Minibinder design against Arcobacter dinitrogenase

The site on Arcobacter dinitrogenase posed a problem of mixed chemistry: greasy and aromatic side chains lay beside acids, lysines and a loop with accessible backbone. An 89-residue helical binder had to cover the nonpolar surface while accommodating the polar groups around it. All structures and binding outcomes here were computed, and none was tested experimentally.

Target sequence, possibly one domain of the protein: MIAIPVKSEEENSNLLEEFGKAEYFALINNNKIEILKNEQKDTQEIANWLKDKNVNILISSALKENTFYTLKNNGIKVYCSQENKIKIDEILLKYADGELPILNKLSFLYQKV

Starting binder: MSLKELRKEIAELKKMEAPVEAELNYLFDQRDEYEKEGSPAAKEMVKILTKQIKADFKILFSLEEQQKNVHKQIRKKRKEDAKKAAKNN

Predicted complex (target, then binder):
């Protein structure tokens, strides 16, 4: 199951939102999209909530290092969009094509060269 | 080239990234150990490992740049295929 932080509760023309600002998450399962309101207070609560929903993939804009490790420690892989204002259907297409880089330890170690 | 062939190129480029990423993780772990030691000899090893890390990142970025070029071709091919499908309907 894929989760995407989104700007609104609308299924059509919805846009990627910054993970920390997102009031809504789109959950994608077998080409079905469900928009859920985010009522969690911090990153750890969001990660637990997504894990309880059987989310194993997050598609997001750039994340802080501690946010990434919180998600990783809950079994959630993170793929990064290079665009901040992108429609959900377009970002899912880029994910399917392998265009979105996966975040890993090296994504954050480059700054320490 | 077909979409299938272009996606295969992406898969091959990602396969080439795996050993470079593994070496980078190893080099960072080794550099961290020498930085903890802190002796003059260890400081020289830090410099050598840093040079190797930079070289490996250049290889990784080149593979990522190649992937960006293939993705441009994928987007172009998707638009062409969609155009042909629309004309045939």

Mutations always refer to the binder. Residues numbered above 89 belong to the target, and any other target residues are identified as such.

1. F57→Y/I59→T sharply reduced predicted binding relative to the starting design. On helix 2, F57 had rested against target Y110 and V113, while I59 made no steady contact. The mutant could not be placed reliably, leaving it unclear whether the added hydroxyl or the more polar residue at 59 was responsible.

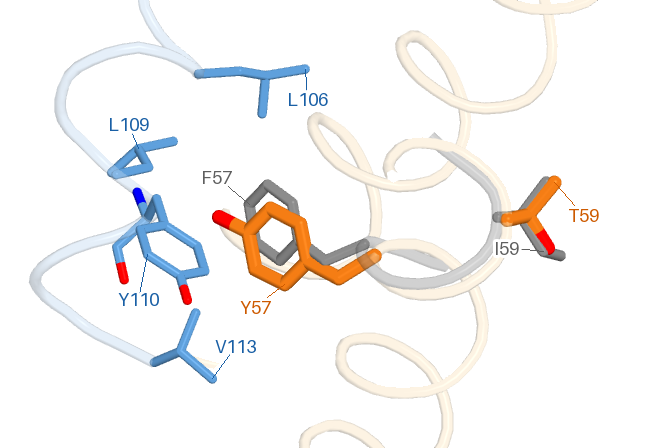
F57→Y/I59→T overlaid on the earlier pose near L106, L109, Y110 and V113, with old side chains gray, new ones orange and target residues blue. Throughout, dashed lines are the polar contacts of just the one model drawn; the discussion ignores those that don't recur across predictions.

2. F57→R scored far below the starting design. The binder adopted a different pose, in which the arginine formed a salt bridge with target E65, hydrogen-bonded to the F108 backbone and touched V113. The contact with Y110 was gone, suggesting that a charge was a poor substitute for the ring.

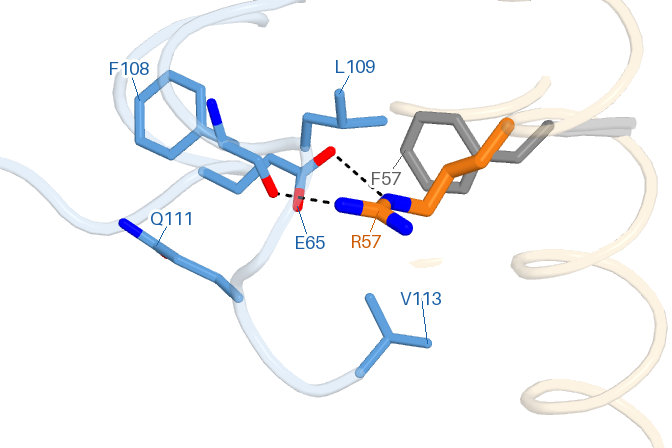
F57→R near target E65, F108, L109, Q111 and V113, with the old binder overlaid on the new pose.

3. N25→Y/H71→Y improved predicted binding and became the current lead. On helix 1, N25 had touched only L106, whereas Y25 also reached K105. On helix 2, H71 had met only E99, but Y71 lay along D97, G98 and E99 and hydrogen-bonded to their backbone. Wider coverage by the rings plausibly outweighed the loss of the D29–K105 salt bridge and of packing by K14 and R78, though neither mutation was isolated.

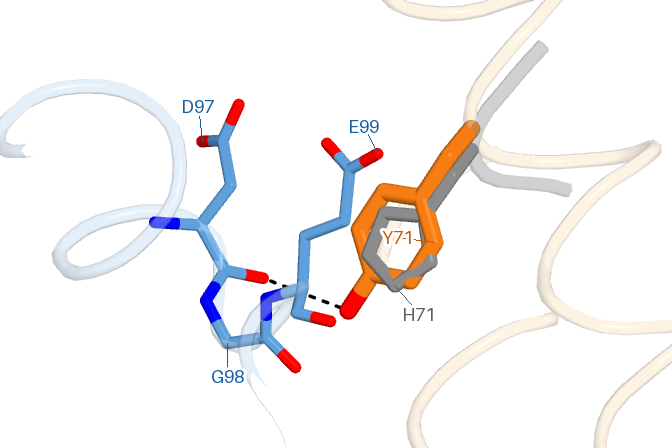
H71→Y beside target D97, G98 and E99.

4. With E21→Q/F57→L, computed binding went down. Q21, on helix 1, kept the contact with L106, and L57 still met Y110 and V113. Binder L60 even gained a contact with Y110, and the D29 salt bridge returned. These contacts did not explain the decline, although leucine may have fitted less well than a flat ring.

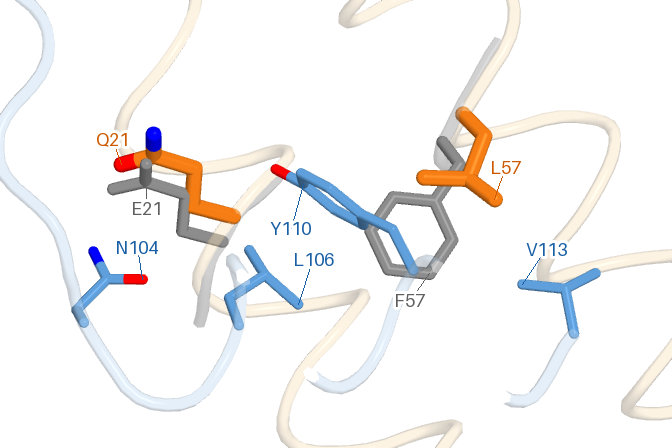
E21→Q/F57→L with target N104, L106, Y110 and V113.

5. E21→W alone was computed to be strongly unfavorable. The glutamate had lain against L106, and with tryptophan there the model found no dependable arrangement. The indole may have been too bulky, or the acid may have mattered in a way its contacts did not show.

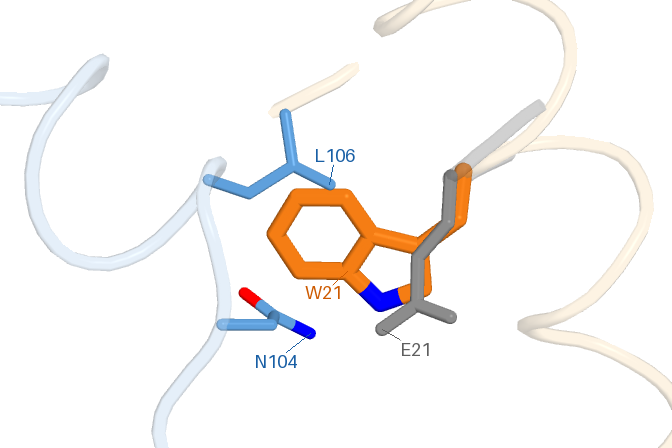
E21→W overlaid on the earlier pose near target N104 and L106.

6. K14→H/F57→M scored below the current lead. K14, on helix 1, had donated a hydrogen bond to the G98 backbone, while the shorter histidine made no lasting contact. M57 retained Y110 and V113, and D29 again paired with K105. Either the missing hydrogen bond or the missing ring could have accounted for the drop.

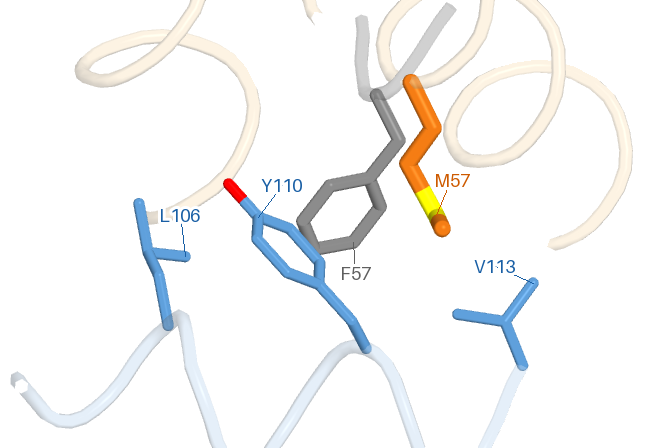
F57→M with target L106, Y110 and V113.

7. F57→K/K68→R was expected to reduce affinity greatly. K68, on helix 2, had only grazed target Q82, and the mutant had no trustworthy pose. Given the earlier arginine at 57, a positive charge against Y110 and V113 was the likelier cause.

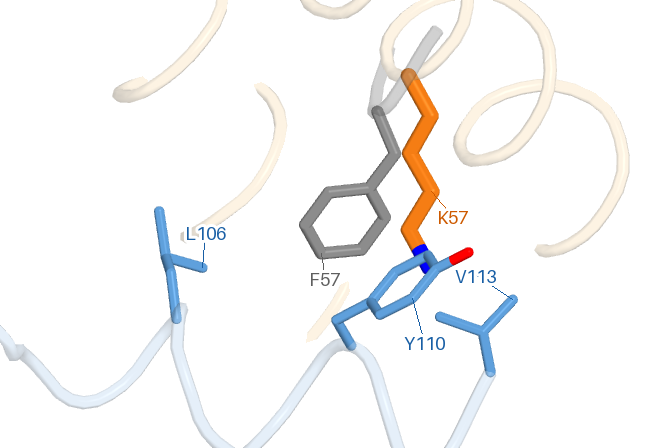
F57→K overlaid on the earlier pose near target L106, Y110 and V113.

8. For F28→I/R78→Y, computed binding fell steeply. F28, on helix 1, had covered L106 and L109, and R78, on helix 2, had paired with D97. Both ends of the interface changed together and no reliable complex emerged, so the costs of the smaller side chain and the lost charge could not be separated.

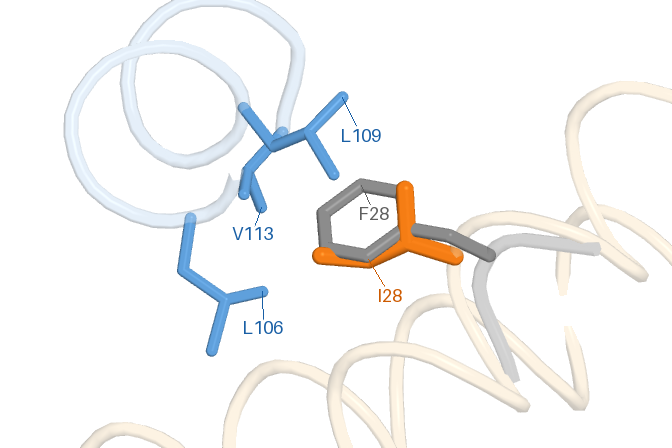
F28→I overlaid on the earlier pose near target L106, L109 and V113.

9. L24→K/R78→K also scored far below the current lead. L24, on helix 1, had given L106 a nonpolar partner, and the mutant's position was uncertain. A charge beside that leucine was probably costly, although K78 may also have paired with D97 less well than arginine had.

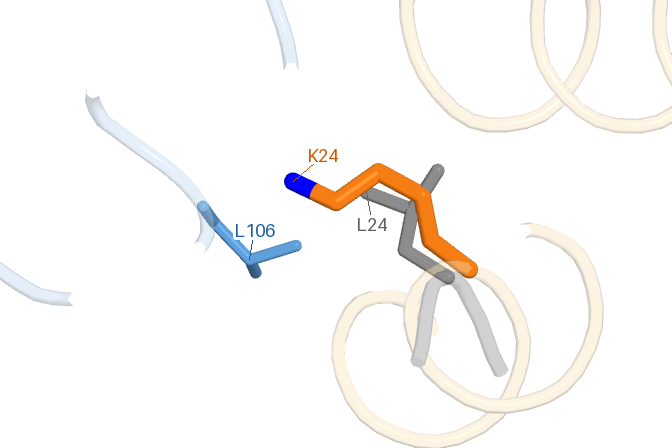
L24→K overlaid on the earlier pose near target L106.

10. V46→I/Y71→F left predicted binding essentially unchanged, and the current lead was kept. Position 46, on helix 2, had no steady target contact in either form. F71 lost the backbone hydrogen bonds but still covered D97, G98 and E99, while K14 and R78 regained their packing against G98 and L93. Ring coverage therefore seemed to matter more here than the hydroxyl, unless the regained contacts compensated.

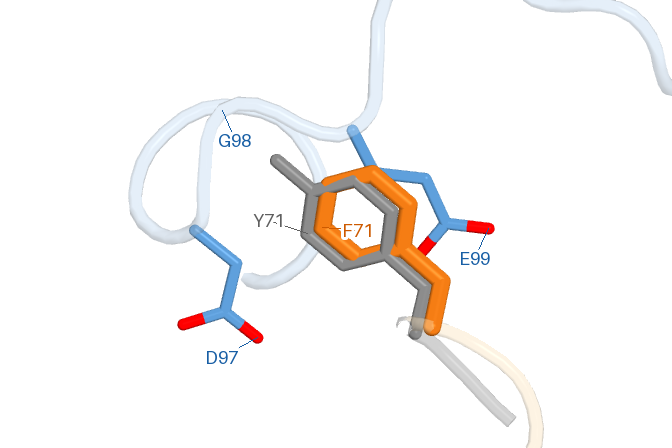
Y71→F beside target D97, G98 and E99.

11. F57→Y by itself raised computed binding and was carried forward. The ring kept its contacts with Y110 and V113, and the hydroxyl added hydrogen bonds to the backbone of L106 and Y110, apparently outweighing the loss of the R7–D97 salt bridge. The first mutant's result may thus have reflected I59→T, or the absence of Y25 and Y71 from that background.

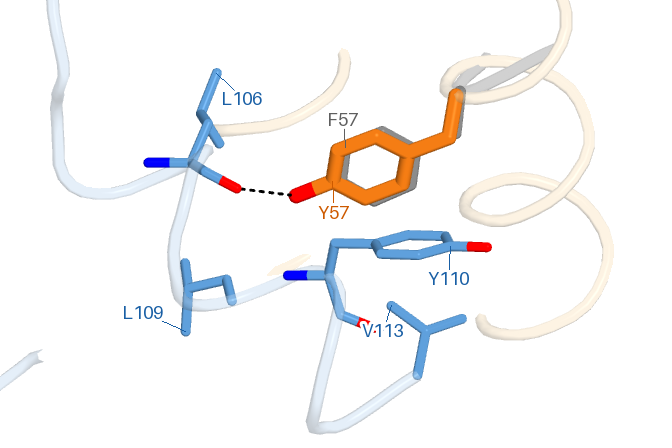
F57→Y with target L106, L109, Y110 and V113.

12. Y25→K/F28→L greatly reduced predicted binding. Y25 had lain against K105 and L106, and F28 against L106, L109 and V113. Without them, the model could not settle on a pose. A lysine facing target K105 may have been repelled, but the leucine's share was unknown.

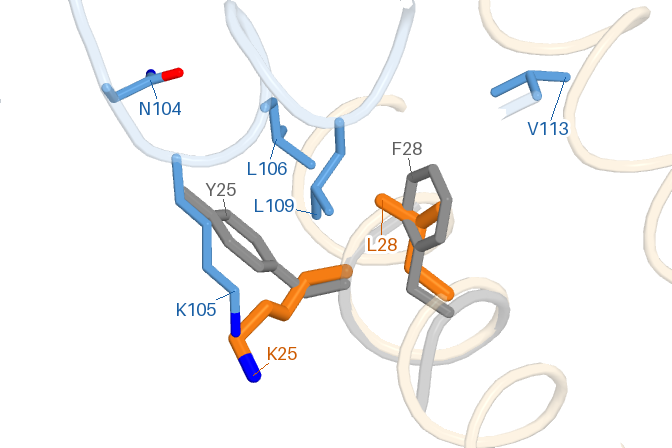
Y25→K/F28→L overlaid on the earlier pose near target N104, K105, L106, L109 and V113.

13. F28→D/Q66→R was expected to enhance affinity and became the current lead. D28 gave up L106 and V113, stayed against L109 and formed a salt bridge with K105. D29 also paired with K105, the R7–D97 bridge returned, and Y57 exchanged its contact with V113 for one with L109. Position 66, on helix 2, had no steady contact before or after. Charge complementarity around K105 was the likeliest explanation, though a contribution from R66 could not be excluded.

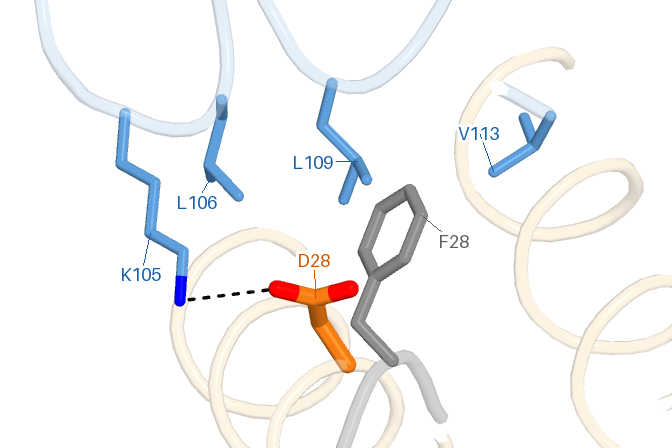
F28→D with target K105, L106, L109 and V113.

14. D28→S/F61→M was computed to be highly unfavorable. Serine replaced the salt bridge to K105 with a hydrogen bond and lost L109. On helix 2, F61 had leaned against Y110, but M61 held no steady contact, and Y57 lost both backbone hydrogen bonds. New contacts from Y25 to N104 and from D32 to K105 apparently could not make up for these losses.

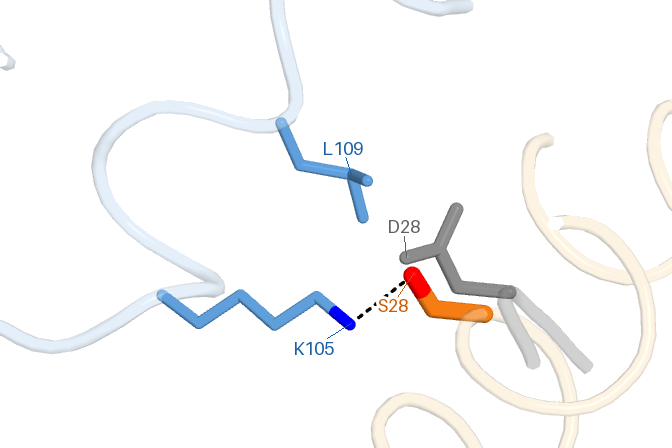
D28→S near target K105 and L109.

15. Computed binding dropped heavily with K54→L/R75→F. Both sat on helix 2, where K54 had touched V113 and R75 had paired with E99 despite lying near the like-charged K94. No credible pose remained. Losing the salt bridge may have cost more than relieving that repulsion gained, but the effect of L54 was not separable.

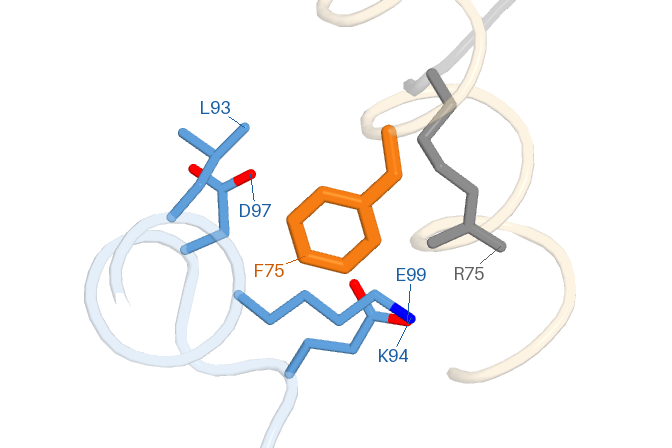
R75→F overlaid on the earlier pose near target L93, K94, D97 and E99.

16. K14→S/R78→I scored well below the current lead, a large decline. The mutations removed the lysine that bonded to the G98 backbone and the arginine that touched L93 and paired with D97. The complex was not modelled with confidence, consistent with this region needing long, basic side chains.

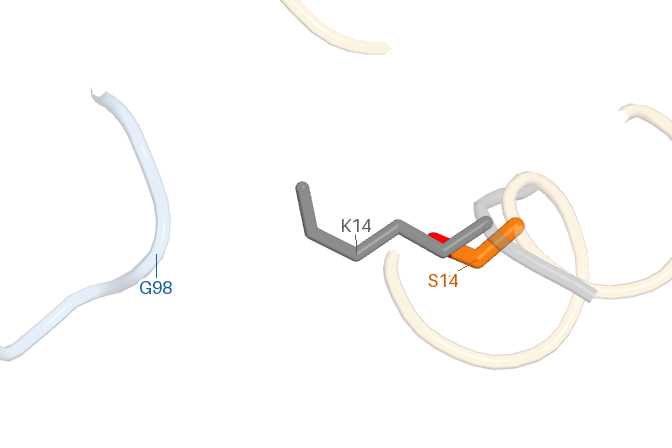
K14→S overlaid on the earlier pose near target G98.

17. E21→M/F61→W reduced predicted binding substantially. M21 still touched L106 and W61 still touched Y110, and only the contact between I53 and V113 disappeared. So small a change in contacts did not explain so large a decline.

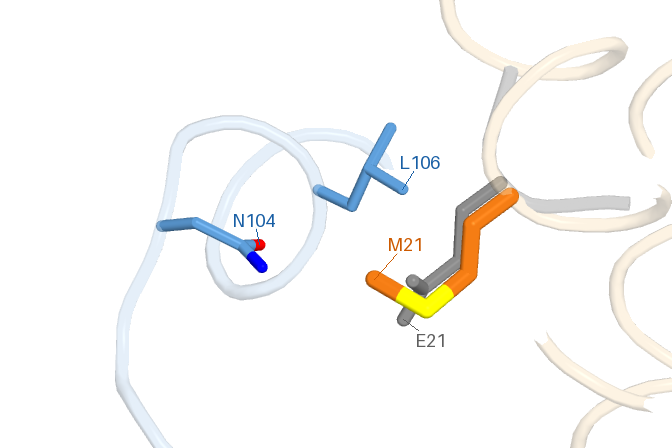
E21→M near target N104 and L106.

The best design was mutant 13, which carried N25→Y/F28→D/F57→Y/Q66→R/H71→Y. It scored far above the starting design, with a confidently predicted interface.

Final binder: MSLKELRKEIAELKKMEAPVEAELYYLDDQRDEYEKEGSPAAKEMVKILTKQIKADYKILFSLEERQKNVYKQIRKKRKEDAKKAAKNN

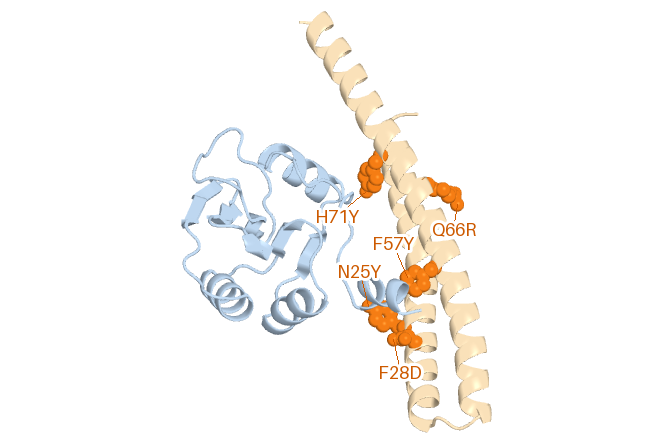
The whole final complex, with the target pale blue, the binder pale orange and side chains that differ from the start shown as orange spheres.

The predictions favored a binder that served two regions of the target. At the helical patch of L106, L109 and Y110, they favored tyrosine at binder position 57, combining ring contact with backbone hydrogen bonds, which was the only gain traced to a single mutation. L24 and Y25 covered L106, F61 met Y110, and I53 and K54 reached V113. Beside the patch, target K105 appeared to suit acids at 28 and 29. In the second region, from D97 to E99, the predictions favored an aromatic ring at 71, with tyrosine and phenylalanine about equal, surrounded by the basic side chains R7, K14, R75 and R78.

The predictions disfavored a positive charge at 57 and tryptophan at 21. Mutants also scored lower whenever they put an aliphatic residue at 57, placed lysine at 24 or 25, or replaced K14, E21, F61, R75 or R78. Most of that evidence came from double mutants, so it supports caution at those positions without establishing each residue's contribution.